# A minibinder at the proline loop of a Streptomyces reductase

A proline flanked by nearby arginines marks this site on the reductase component of 3-hydroxy-9,10-secoandrosta-1,3,5(10)-triene-9,17-dione monooxygenase from Streptomyces. A 76-residue minibinder was varied against it. All complexes described here were modelled, and every outcome is a prediction drawn from them rather than a measurement.

Target sequence: MSPSMPAEPGSCAVEIADKAVPVHEYKQFAGSFLTGVAVVTARDLDGDHGCTVSSLSSVSLDPSLMLVCLHRMSQTLRVIERTGRFAVSLLAQGEQATRTALAFARPGRDAFDQVTLERSPAGLALSPLAVAQAELTVQALHDGGDHTIVLGTPVWTSADDGVPLAYWRSRFLS

Starting binder: QYYTYDEVMDMARERLMEVAEENGISPDMVEQFIDEYMNYSDLPDLEFTDEEVEEVIEQQVPNFLSWYAKYAERQQ

Folding the sequences together gives this model.
């Protein structure tokens, strides 16, 4: 009988299960968590940059903080790092919003030519096909493996009625 | 049939390498274009249909050639 296992700082209590699961199993698990869909944007002298994410979470109310996770190869992340500012559009349900989400999720840069845009107070791109929008300043950046965790303080927000676009099991729900 | 983001990127890269060879452009320019100008999505488990893949690849060819033409002008 193994009535107890020694407690080790920062380790799992079950020795034979300390190894991370294979990536495909993790993706299957992670994709089962229903999320909204957001377009994260930033702007520099070269223009607008943006990408679609599902890796968004409200973190704190005091101070007000939210996070997004961006791949470390993301050009949008590079612009956010340089400028300290980004915007978020929480997409609404609908065919045009789904096309917007896909346009910023697929490889390629020119998604802004395919969509109608609004502007935040600092001139960042926003999607009008959103149930909510925010402009944020970067509070902190944290390493998250192959991603960077971007903590931001919302400095401007807008919210409307509507049904959000959902993302589940590798596809947008219509 | 669905394709992963990495599969789509590999297919685009392969197509751009063919275009580069046909136009006498170094393979290093394809890697630089991908690194500098192709946006990286943060939906790593998103899967793409055949139609979506075709659109991505066909769009990148003229984007690459236009980018390279501007690069070549700056080298003069």
């Amino acid at each position: 009988m193994s009535p107890s296992m020694p407690a080790e700082p920062g380790s799992c209590a079950v020795e034979i299960a300390d190894k991370a699961v294979p990536v495909h199993e993790y993706k299957q698990f992670a994709g089962s968590f229903l999320t909204g869909v957001a377009v994260v944007t930033a702007r520099d002298l070269d223009g607008d940059h943006g990408c679609t994410v599902s890796s968004l979470s409200s973190v704190s109310l005091d101070p007000s903080l939210m996070l997004v996770c961006l791949h470390r190869m993301s050009q949008t992340l590079r612009v956010i790092e340089r400028t300290g500012r980004f915007a978020v559009s929480l997409l609404a349900q609908g065919e045009q919003a789904t096309r917007t989400a896909l346009a910023f999720a697929r490889p390629g840069r020119d998604a802004f030519d395919q969509v109608t845009l609004e502007r935040s107070p600092a001139g960042l791109a926003l999607s009008p096909l959103a149930v909510a929008q925010a402009e944020l300043t970067v509070q902190a950046l944290h390493d998250g493996g192959d991603h960077t965790i971007v903590l931001g303080t919302p400095v401007w927000t807008s919210a409307d009625d509507g049904v959000p676009l959902a993302y589940w099991r590798s596809r947008f729900l219509s | 049939q669905y394709y992963t983001y990495d599969e789509v990127m590999d297919m685009a890269r392969e197509r751009l390498m063919e275009v580069a060879e046909e136009n006498g452009i170094s393979p290093d320019m394809v890697e630089q274009f991908i690194d500098e100008y192709m946006n990286y999505s943060d939906l790593p488990d998103l899967e793409f249909t055949d139609e979506e893949v075709e659109e991505v690849i066909e769009q990148q060819v003229p984007n690459f050639l236009s980018w390279y033409a501007k690069y070549a002008e700056r080298q003069q």

The binder's three helices gathered around the target's P107 loop, while a long binder loop ran across the neighbouring strands. All substitutions were in the binder, each variant being built on the best design so far.

## The long loop and the helices before it

In silico, the Y40L variant's affinity declined relative to the starting design. The tyrosine, in the binder's long loop, had rested against the target's H71 and M73. With leucine, no reliable pose emerged, leaving the cause unclear, and the substitution was dropped.

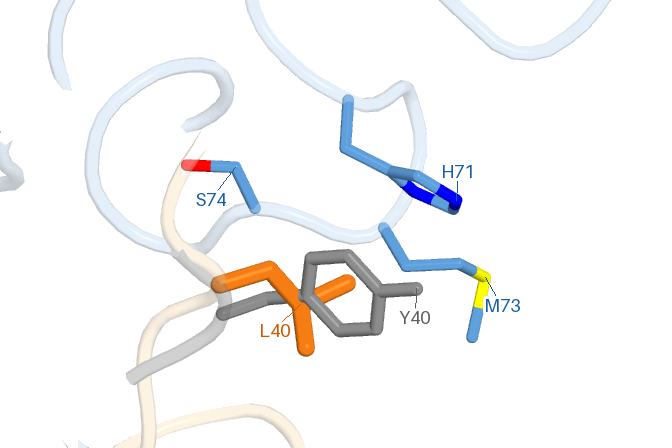
Y40L beside the target's H71, M73 and S74, with the old side chain gray, the new one orange and target residues blue. These views use one predicted model apiece and draw its polar contacts as dashes; a bond that most other predictions lack is treated as absent in the text.

The Y5F variant was predicted to perform on par with the best design so far. Either ring, on the first helix, lay against the target's P107, suggesting that the hydroxyl mattered little. Elsewhere a contact with the target's D110 appeared, while packing by the binder's M38, F48 and E52 receded. Tyrosine stayed.

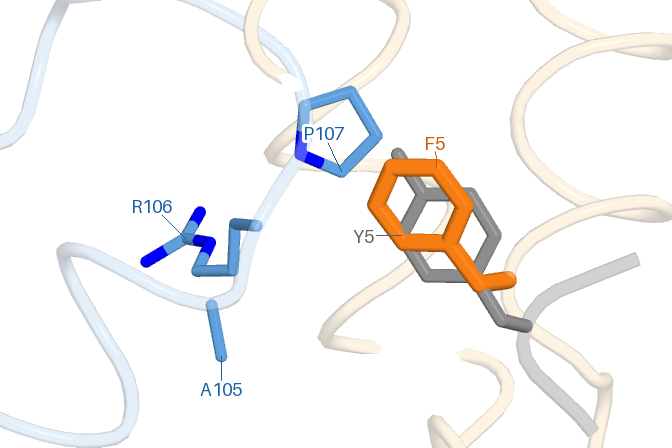
Y5F with the target's A105, R106 and P107.

The E36I variant was expected to bind more weakly, and was set aside. The glutamate, on the second helix, had only grazed the target's Q75 and R109, and the variant could not be placed with confidence. Negative charge may have helped near the arginine, or β-branched isoleucine may have suited the helix less well.

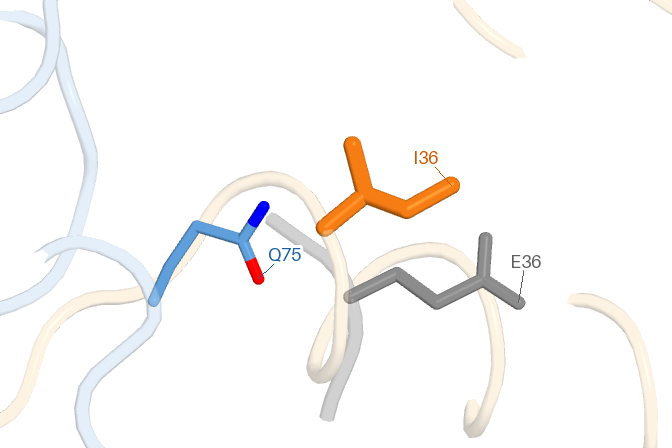
E36I near the target's Q75.

L46I was expected to weaken the complex and was not kept. This loop leucine had leaned on the target's F172 while its backbone hydrogen-bonded to the target's Y167. Isoleucine gave no dependable pose. As the two are isomers, branching next to the backbone was a likelier problem than size.

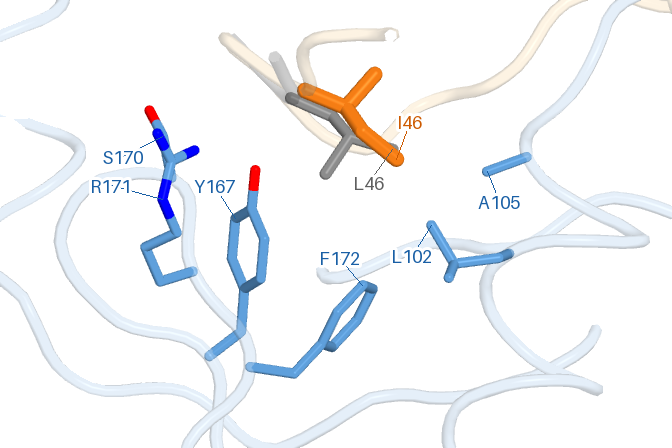
L46I among the target's L102, A105, Y167, S170, R171 and F172.

With V8E, predicted recognition of the target deteriorated. The valine, on the first helix, had touched the target's P107, whereas the glutamate variant found no convincing pose. A carboxylate against a nonpolar ring would probably shed water without gaining a partner. Valine remained.

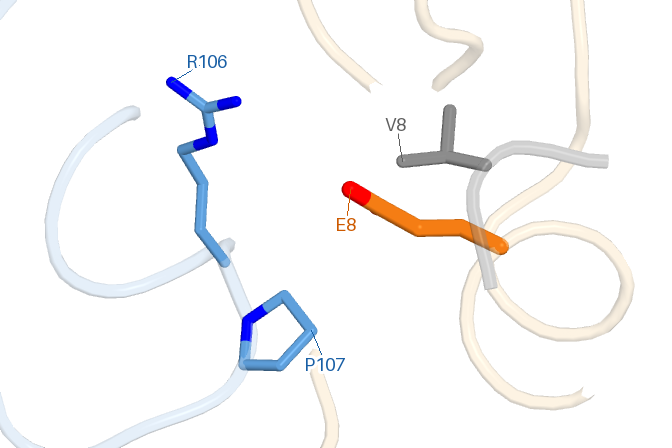
V8E facing the target's R106 and P107.

## The loop's path across the strands

Judged against the best design so far, D45G conferred essentially no change in predicted binding. Glycine gave up the aspartate's hydrogen bond and packing with the target's Y167 but kept a backbone bond to the target's S170. The backbone of binder P44 now bonded to Y167, perhaps compensating. The variant was not adopted.

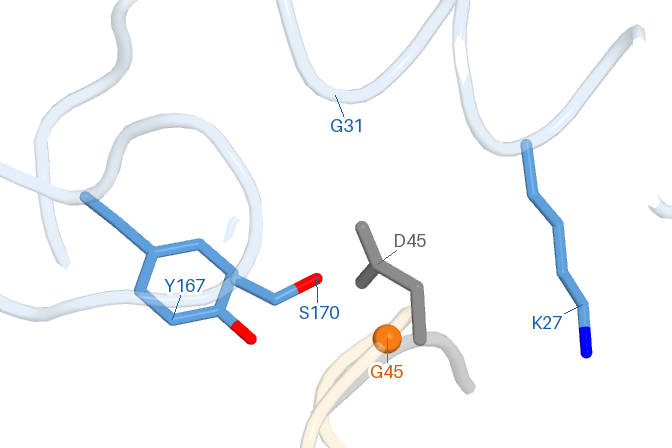
D45G with the target's K27, G31, Y167 and S170.

For the variant combining S41A, L43F and Q60Y, computed affinity fell. In the loop, S41 had hydrogen-bonded to the backbone of the target's A105, and L43 had nestled among the target's T52, V53, S54, Y167 and F172. On the third helix, Q60 had merely brushed the target's P107 and G108. No trustworthy pose remained. Phenylalanine may have overfilled the leucine's pocket, but no single substitution could be blamed, and all were discarded.

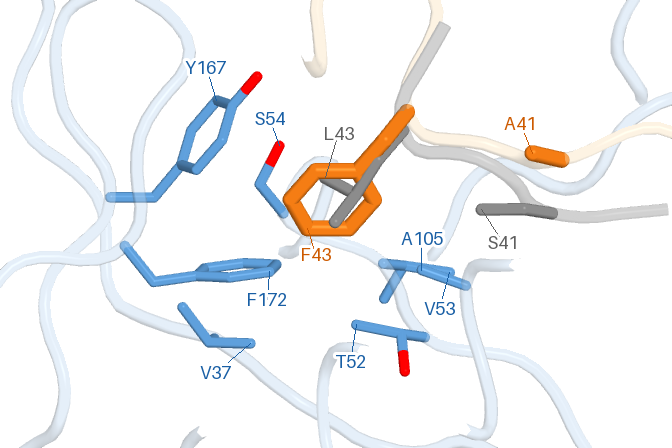
L43F and S41A with the target's V37, T52, V53, S54, A105, Y167 and F172.

The Y40G variant was predicted to perform better and became the best design so far. Glycine surrendered the packing on the target's H71 and M73 and made no lasting contact itself. Nearby, binder N39 lost its bond to the target's G50, while binder D42 left the target's V53, reached C51 and hydrogen-bonded to S74. Since leucine had fared worse here, backbone freedom plausibly counted for more than a hydrophobic side chain.

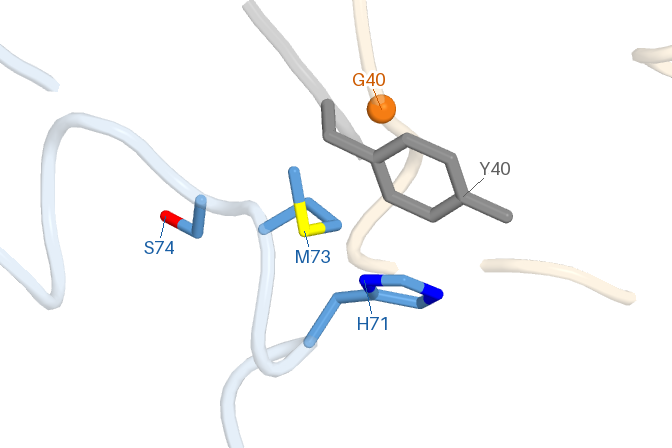
Y40G beside the target's H71, M73 and S74.

The D45E variant was expected to show weaker binding than the new best. The glutamate lay against the target's K27, abandoning the aspartate's bonds to Y167 and S170. Glycine had been tolerated, so the longer side chain may have pulled the loop out of position. It was not retained.

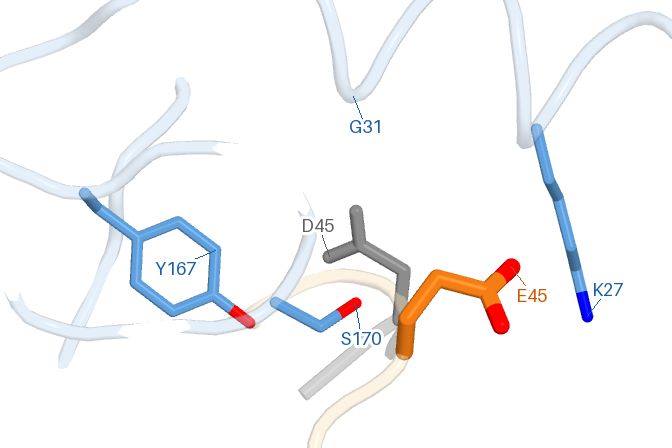
D45E with the target's K27, G31, Y167 and S170.

Together, S41N, D45G and V56I were expected to strengthen the complex, and all were carried forward. S41 had by then only skimmed the target's H71. Asparagine, with its longer reach, hydrogen-bonded to that residue's backbone and packed against the target's C51 and L70. G45 kept little contact with the target's Y167 and S170, though binder P44 again bonded to Y167. On the third helix, I56 covered the target's R106 and P107 as valine had. Binder M38 also gained a backbone bond to the target's G108, while V8 left P107. D45G alone had earlier been neutral, but the gain could not be assigned to one substitution.

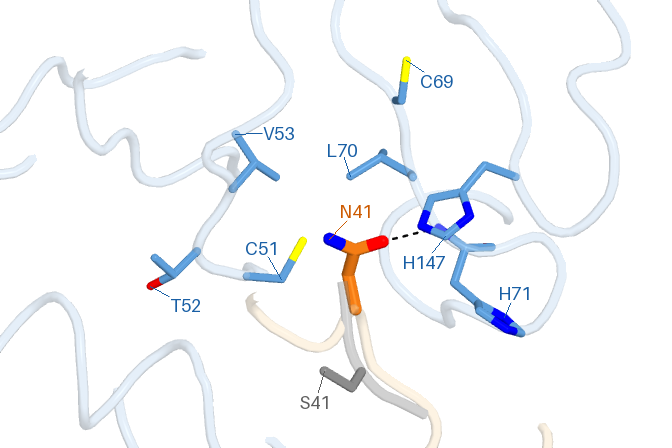
S41N among the target's C51, T52, V53, C69, L70, H71 and H147.

With L43R, predicted recognition deteriorated sharply. The leucine had filled the pocket formed by the target's T52, V53, S54, Y167 and F172, and arginine yielded no credible pose. A long, charged side chain was probably costly to bury in this uncharged recess. Leucine stayed.

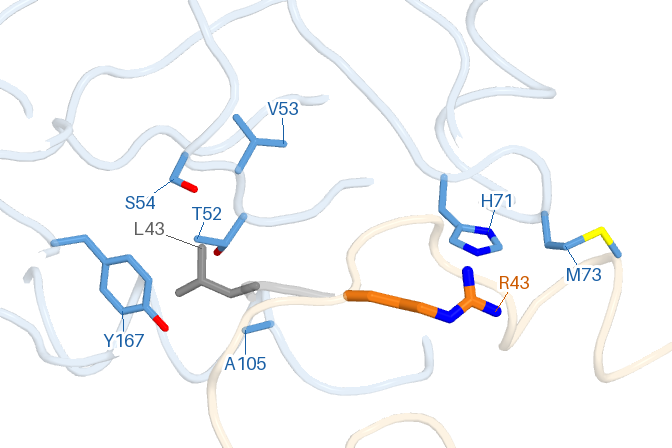
L43R laid onto the earlier design's pose, with the target's T52, V53, S54, H71, M73, A105 and Y167.

## The helices around P107, R109 and D110

Judged against the best design so far, D10E with Y37E conferred improved predicted binding, and both were kept. Position 10, on the first helix, had no stable contact with the target before or after. On the second helix, tyrosine packing against the target's R109 gave way to a salt bridge. That charge pair was the more evident explanation, although neither substitution was tested alone.

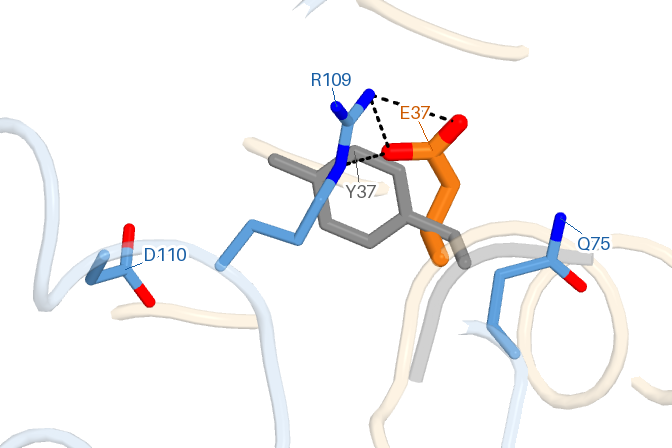
Y37E with the target's Q75, R109 and D110.

In silico, the A12I variant's affinity improved, making it the best design so far. Alanine, on the first helix, had made no persistent contact, whereas isoleucine reached the target's P107 and presumably buried more of its nonpolar ring. The binder's M38 and N39 also gained hydrogen bonds to the backbone of the target's Q75 and T76, respectively.

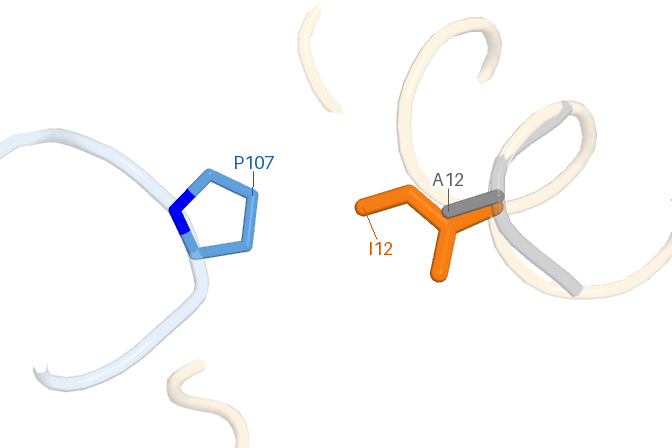
A12I and the target's P107.

The Q59R variant was predicted to perform worse and was dropped. On the third helix, glutamine packing against the target's D110 became a salt bridge, but neighbouring binder Q60 lost its hydrogen bond to the same aspartate. The charge pair may have displaced an existing interaction without repaying the loss.

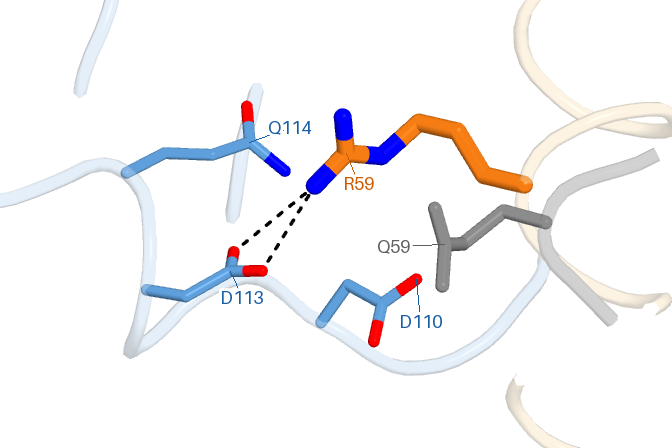
Q59R with the target's D110, D113 and Q114.

The E37R variant was expected to bind far more weakly and was rejected. The salt bridge to the target's R109 vanished, and the new arginine scarcely met that residue. Binder D35 lost its salt bridge to the target's R78, and binder M38 and G40 lost backbone bonds to the target's Q75 and S74. Repulsion between like charges probably unsettled this whole stretch.

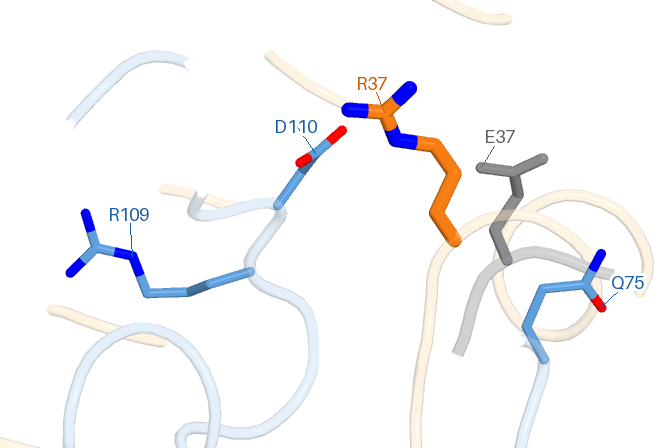
E37R with the target's Q75, R109 and D110.

## The assembled interface

The best design overall was the A12I variant, which also carried D10E, Y37E, Y40G, S41N, D45G and V56I. It was predicted to bind far better than the start, with a confidently modelled interface.

Final binder: QYYTYDEVMEMIRERLMEVAEENGISPDMVEQFIDEEMNGNDLPGLEFTDEEVEEIIEQQVPNFLSWYAKYAERQQ

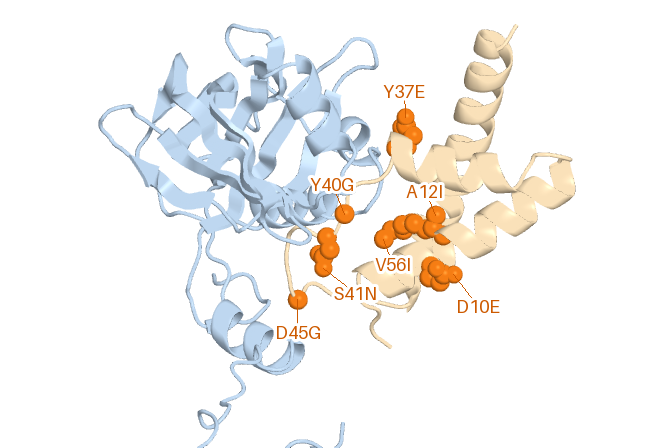
The final complex, with the target pale blue, the binder pale orange and side chains that differ from the start as orange spheres.

The predictions favored nonpolar cover for the target's P107, supplied by binder Y5, M9, I12 and M38, and disfavored glutamate at nearby position 8. The target's arginines were met by acids: binder D35 for R78, E55 for R106 and E37 for R109. The target's D110 was served by the neutral amides of binder Q59, Q60 and N63.

In the long loop, the predictions favored leucine at 43, in the pocket by the target's Y167 and F172, and leucine at 46. Glycine suited position 40, with N39 and D42 hydrogen-bonding on either side, and was tolerated at 45. Asparagine at 41 arrived in an improved variant but held no steady contact in the final model. The choices to avoid were above all arginine at 37 or 43, followed by isoleucine at 36 or 46, leucine at 40, glutamate at 45 and arginine at 59.